Q: The target is a DUF3237 domain-containing protein from Thermomonosporaceae.

Target sequence: MPTTEEILAELPATPEPAGLKPLFRGVWRLAPPLPAGPRVIIGITEGVIQGRGLTARLTGPAADWLTVAPDGIGTLDWRGQLVTDEGAVIYLHGTGRMDTTQGTGALAVGSCLFETGAKELRWLNTVQAVYRSRTVAFGTPEAAYHDEYFELV

Starting binder: SWRQLAKSLRPIKRDVLRNQAESPKADEEKAAYRAGFEKLEAMFKRRIRELADEERRRRGEPPPR

Predicted structure:
Amino acid sequence: MPTTEEILAELPATPEPAGLKPLFRGVWRLAPPLPAGPRVIIGITEGVIQGRGLTARLTGPAADWLTVAPDGIGTLDWRGQLVTDEGAVIYLHGTGRMDTTQGTGALAVGSCLFETGAKELRWLNTVQAVYRSRTVAFGTPEAAYHDEYFELV
Amino acid sequence: SWRQLAKSLRPIKRDVLRNQAESPKADEEKAAYRAGFEKLEAMFKRRIRELADEERRRRGEPPPR
Repeated sequence: MPTTEEILAELPATPEPAGLKPLFRGVWRLAPPLPAGPRVIIGITEGVIQGRGLTARLTGPAADWLTVAPDGIGTLDWRGQLVTDEGAVIYLHGTGRMDTTQGTGALAVGSCLFETGAKELRWLNTVQAVYRSRTVAFGTPEAAYHDEYFELV
Repeated sequence: SWRQLAKSLRPIKRDVLRNQAESPKADEEKAAYRAGFEKLEAMFKRRIRELADEERRRRGEPPPR
């Protein structure tokens, strides 16, 4: 039985480069923040994603259950559900990190998974997305996340 | 540390105040967002105080009043 270190040594010393394939652009409109101790709940009132020939819009509840650690690092934990123009339902769940010492416009980066029962969208169920997000106009009715999503390949 | 968290609050507040001033919406429409930020600010201030008090206890210093 080879040791764990022996198994590691048989792997390529440098992984082959991974790719990021454009997936969606997104906009999510924000409700006023609600701090609940170390958790800041940021409701999402409207949302839309578009890409890969697909447009889908937020229906029902969604929010980011953000935490800010003592070192100023924010950890995003957000969920929502969308309906496509064809009526398919897509659940989204993402996490991410941002350095809040850079202010409200700090770049957030993270990952997102999708779930749908729609047969034509089954390909989404194995996608590992990564994203970049910027908050614009925080603290006003115009507040929104502006998102870019990429498929890890 | 409480010092890093204080570094977060200052630019966040600056951004919110600027964004509020720049927003063309009526004051009534902006008020809920101002109130949400005020609650967020209060949370930050409480956490900063708690962390600062914890640091003082670790150093054997008396707590502030």

A: Every structure and binding outcome here is a computed prediction, not an experimental measurement.

Q: What is the predicted effect of the binder changes Q4H+A32P on binding?

A: Positive. In the first helix, H4 rests against target D71 as Q4 does, and neighbouring L5 gains contact with target P70. Binder position 32, in the second helix, only grazes target P32 either way. These small differences don't reveal which change helps. This design becomes the incumbent.

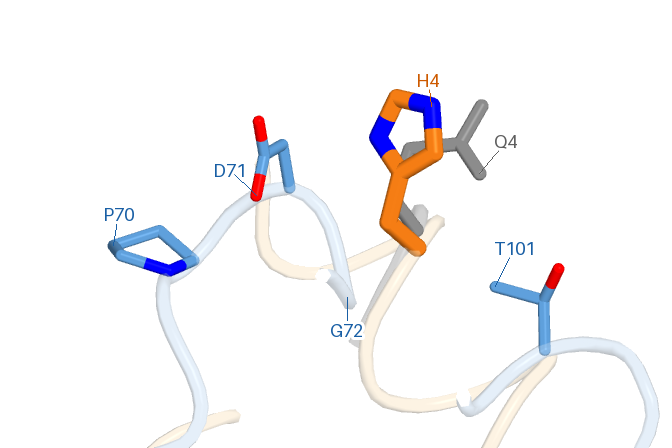
Q4H beside target P70, D71, G72 and T101, with the old side chain gray, the new one orange and target residues blue. These views use one predicted model apiece and draw its polar contacts as dashes; the text follows the consensus of the predictions, so the two can differ.

Q: Does predicted binding get worse or better with F44E+L51M?

A: Much worse. In the second helix, F44 lies against target V68, whereas E44 finds no lasting partner. M51 keeps the contact L51 makes with target P70. Binder S1 loses its backbone hydrogen bond to P70, and L40 leaves target F138. A charge probably suits the nonpolar V68 poorly, though neither change is isolated.

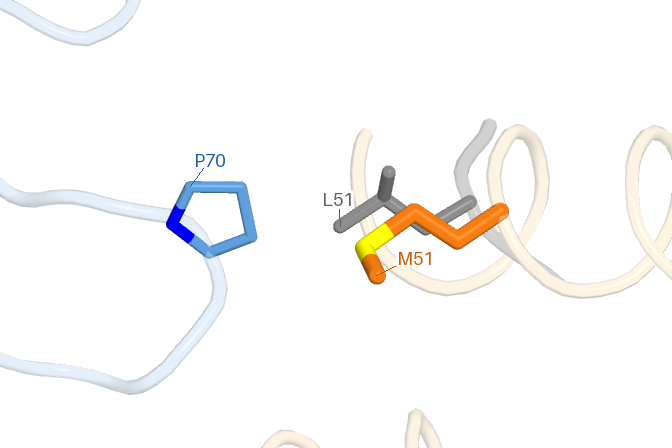
L51M beside target P70.

Q: Is D15N+E29D predicted to bind the target more tightly than the incumbent?

A: No, far less tightly by prediction, with no reliable placement on the target. Binder D15, in the first helix, hydrogen-bonds to target T104, including its backbone, while E29 only brushes target P141. Asparagine's uncharged amide may be a poor substitute for that carboxylate, making D15N the likelier cause.

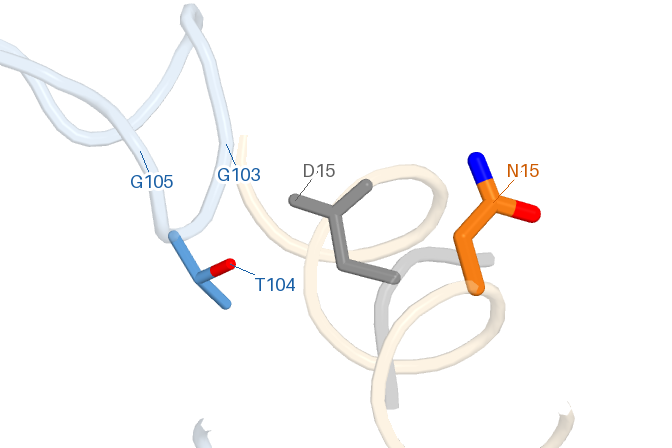
D15N overlaid on the earlier pose, near target G103, T104 and G105.

Q: Is Y33K+R47Y expected to make the binder stick better?

A: No, predicted binding is far worse, and the binder's position becomes uncertain. Both changes remove second-helix contacts. Y33 hydrogen-bonds to the backbone of target L30 and nestles among A31, P32, G139, T140 and P141, a site that seems suited to a broad ring rather than a thin, charged lysine. Binder R47 hydrogen-bonds to the backbone of target V68, which tyrosine may not manage.

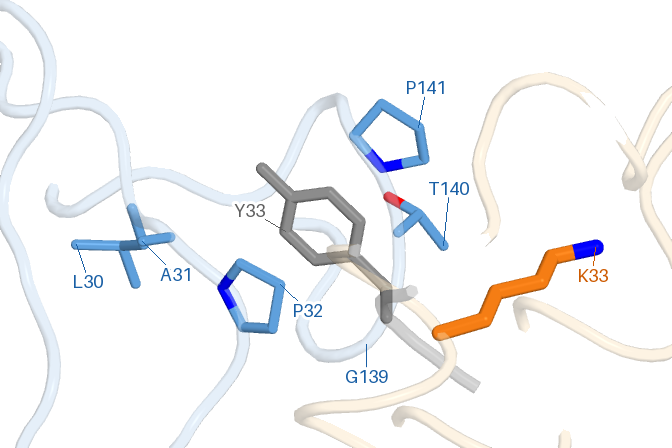
Y33K overlaid on the earlier pose, among target L30, A31, P32 and G139 to P141.

Q: What is the expected effect of L40R+L51I?

A: Strongly negative. L40 sits against the hydrophobic V40 and F138 of the target. R40 instead touches target P35 and hydrogen-bonds to the G37 backbone, while I51 loses target P70. The binder shifts, with S1, H4 and L5 leaving target P70 and D71. Arginine plausibly avoids the greasy patch that holds leucine.

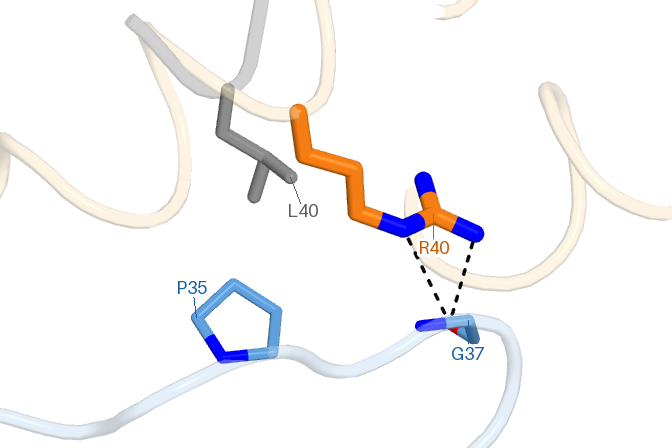
L40R near target P35 and G37, with the old binder overlaid on the new pose.

Q: Is predicted binding worse or better with H4Q+K25E?

A: Much worse, with no dependable pose. H4Q restores the starting residue next to target D71. K25, in the loop between the binder's helices, lies against target P141 and E142. Glutamate there would put like charges together, so repulsion is a reasonable suspect.

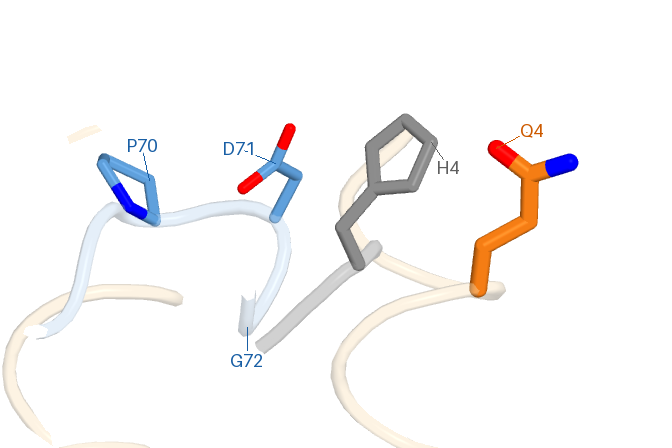
H4Q beside target P70, D71 and G72.

Q: Is K25E+L51W expected to bind more tightly than the incumbent?

A: No, it is predicted to bind far less tightly, again without a trustworthy pose. Tryptophan may crowd target P70, where L51 rests. However, K25E now appears in both this design and the last, strengthening the suspicion that an acid near target E142 is harmful.

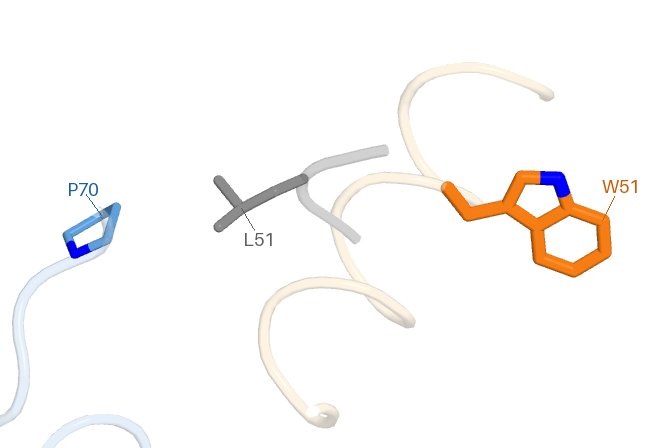
L51W overlaid on the earlier pose, beside target P70.

Q: Does P24E+K30R improve the binder's modelled hold?

A: No, the computed hold is far weaker, and no clear binding position emerges. P24, in the connecting loop, skims target E142, and binder K30 leans on target P141. P24E adds an acid near E142 and may loosen the loop, while K30R keeps the charge but enlarges the tip. Either could matter.

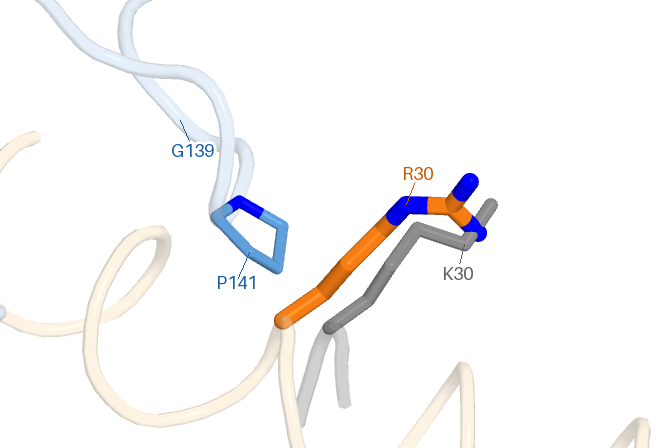
K30R near target G139 and P141.

Q: What effect is predicted for V16L+P32A?

A: A large negative one. V16, in the first helix, fits against target F138 and G139, but L16 keeps only G139. Binder I12, D15 and F37 pick up F138, while S1, H4 and L5 lose target P70 and D71. The longer leucine may unseat the helix, though P32A also undoes an earlier change, still only grazing target P32.

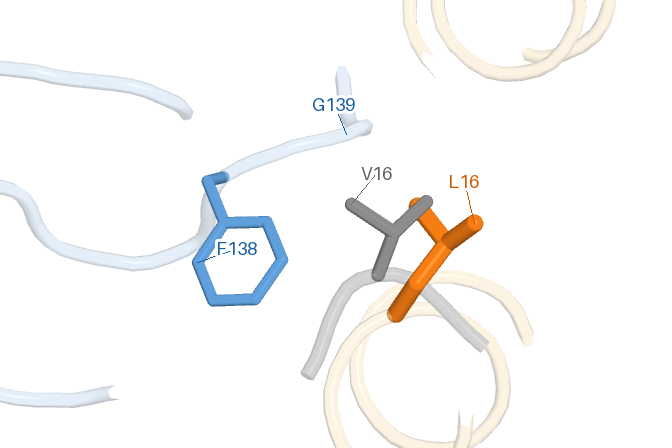
V16L beside target F138 and G139.

Q: Is K25G+M43F predicted to bind worse or better?

A: Worse, by prediction. Glycine gives up the packing of K25 on target P141 and E142, although binder P24 now meets E142. In the second helix, F43 keeps the contact M43 has with target P35 and adds P38, but binder V16 loses target G139. The added ring contact apparently doesn't offset the losses.

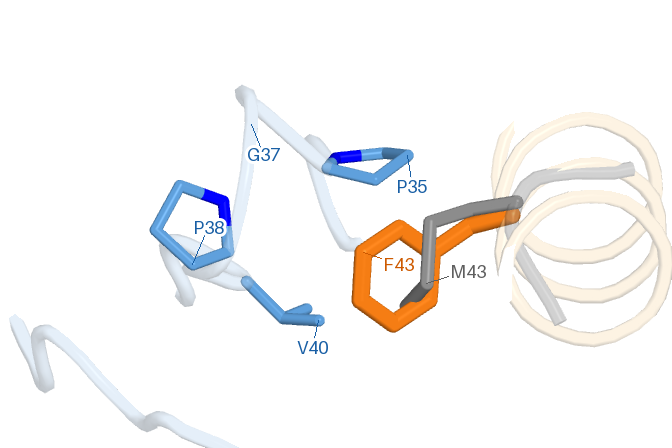
M43F near target P35, G37, P38 and V40.

Q: Is L5M+R34Y computed to bind more tightly than the incumbent?

A: No, far less tightly in the prediction, and its placement is unreliable. Binder L5 touches target P70, and R34 only just reaches target G139. Methionine is more flexible than leucine, and tyrosine removes a positive charge, but these modest contacts don't explain so large a drop.

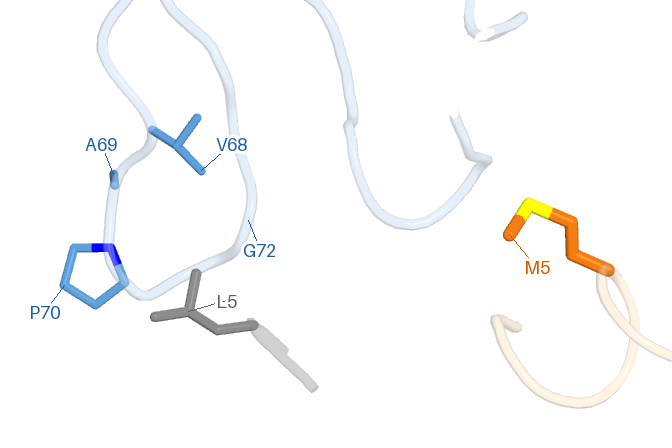
L5M overlaid on the earlier pose, near target V68, A69, P70 and G72.

Q: Is L40M+M43F expected to help the binder stick?

A: No, it makes predicted binding worse. M40 keeps target V40 but trades F138 for P35, and F43 moves from target P35 to G37 and P38. Binder V16 loses target G139, as in the other M43F design, hinting that the ring disturbs the fit elsewhere.

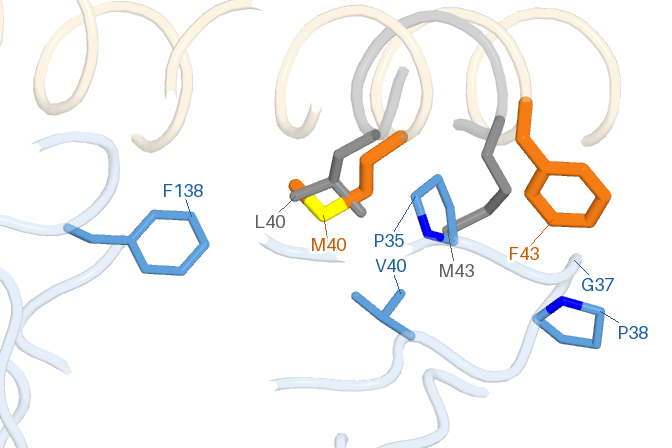
L40M+M43F among target P35, G37, P38, V40 and F138.

Q: What is the modelled effect of P11A+A26S?

A: Positive. Binder P11 presses on target G103, whereas A11 lightly brushes T101, Q102 and G103. Target T101 gains packing from binder H4 and loses it from S8. Loop position 26 has no lasting target contact either way. Removing a proline restores a backbone NH and may steady the first helix, though A26S could contribute. This becomes the incumbent.

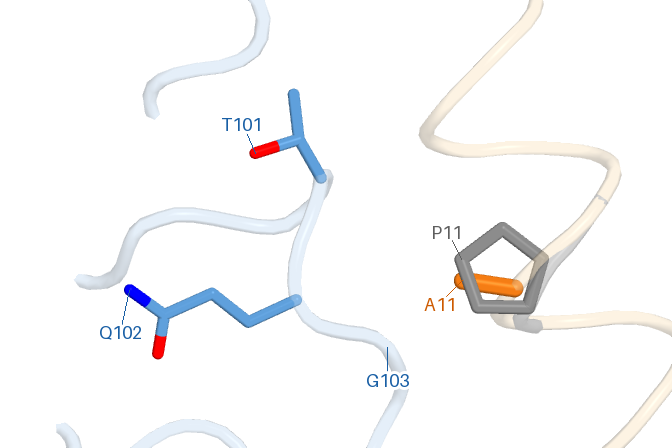
P11A beside target T101, Q102 and G103.

Q: Is predicted binding worse or better with F37Y+K39R?

A: Most likely neither, so the incumbent stays. In the second helix, either ring at position 37 only skims target P33, and R39 lies on target P35 as K39 does. These conservative swaps preserve the chemistry and the contacts.

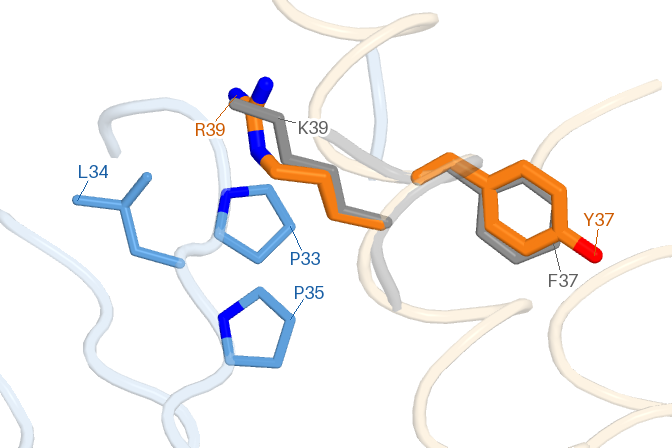
F37Y+K39R near target P33, L34 and P35.

Q: Is E61D+P62G expected to bind more tightly than the incumbent?

A: No, about as tightly by prediction, and it is not kept. Both positions lie in the binder's tail and make no sustained target contact before or after, which probably explains the indifference.

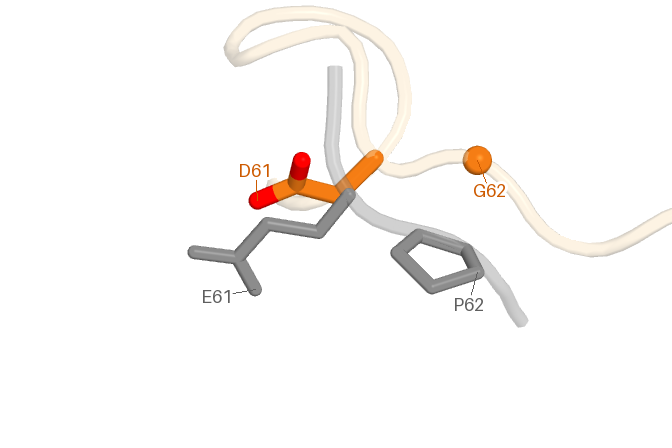
E61D+P62G, with no target residue close enough to be drawn.

Q: Is G36A+L51A predicted to make the binder stick better?

A: No, predicted binding stays roughly where it is, and the incumbent remains. In the second helix, A36 settles against target P32 and P33, which glycine only grazes, while A51 lets go of target P70. A gain may cancel a loss, or both may matter little.

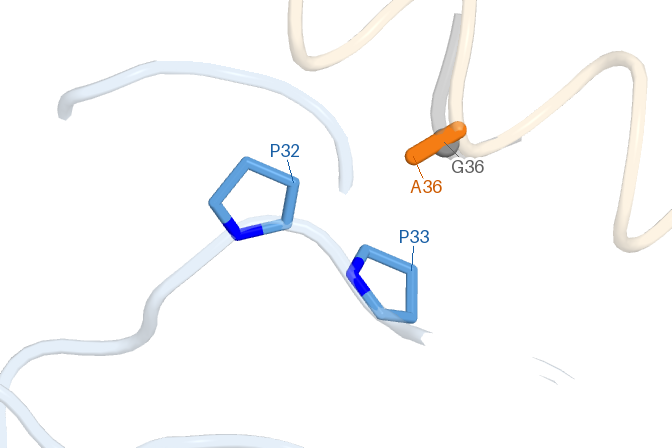
G36A beside target P32 and P33.

Q: Which design is best overall?

A: The one carrying Q4H+P11A+A26S+A32P. It is predicted to bind far better than the start, with a confidently modelled interface.

Final binder: SWRHLAKSLRAIKRDVLRNQAESPKSDEEKAPYRAGFEKLEAMFKRRIRELADEERRRRGEPPPR

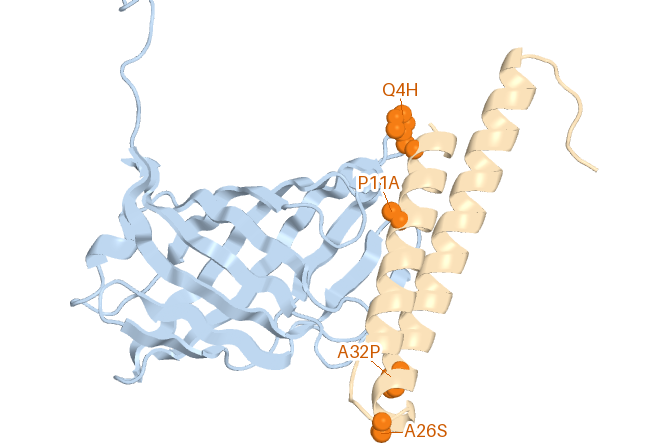
The final complex, with the target pale blue, the binder pale orange and side chains that differ from the start as orange spheres.

Q: What does this target want from a binder?

A: Because the changes come in pairs, preferences at single positions are inferences. Along the first helix, the predictions favor H4 and L5 by target D71 and P70, alanine over proline at 11, a hydrogen-bonding aspartate at 15 for target T104, and compact V16 against target F138 and G139. Binder S1, S8, N19 and Q20 supply hydrogen bonds to the target's backbone. In the connecting loop, the predictions favor lysine at 25 beside target E142.

Along the second helix, they favor aromatic Y33 between the target's loops, hydrophobic L40 and F44 on target V40, F138 and V68, slender M43 on target P35, and R47 bonding to the V68 backbone. Binder positions 37, 39, 61 and 62 appear to tolerate the swaps tried, and 51 accepts alanine alongside G36A. The predictions argue against acids near target E142, charges at binder positions 33, 40 and 44, and extra bulk at 16 or 43.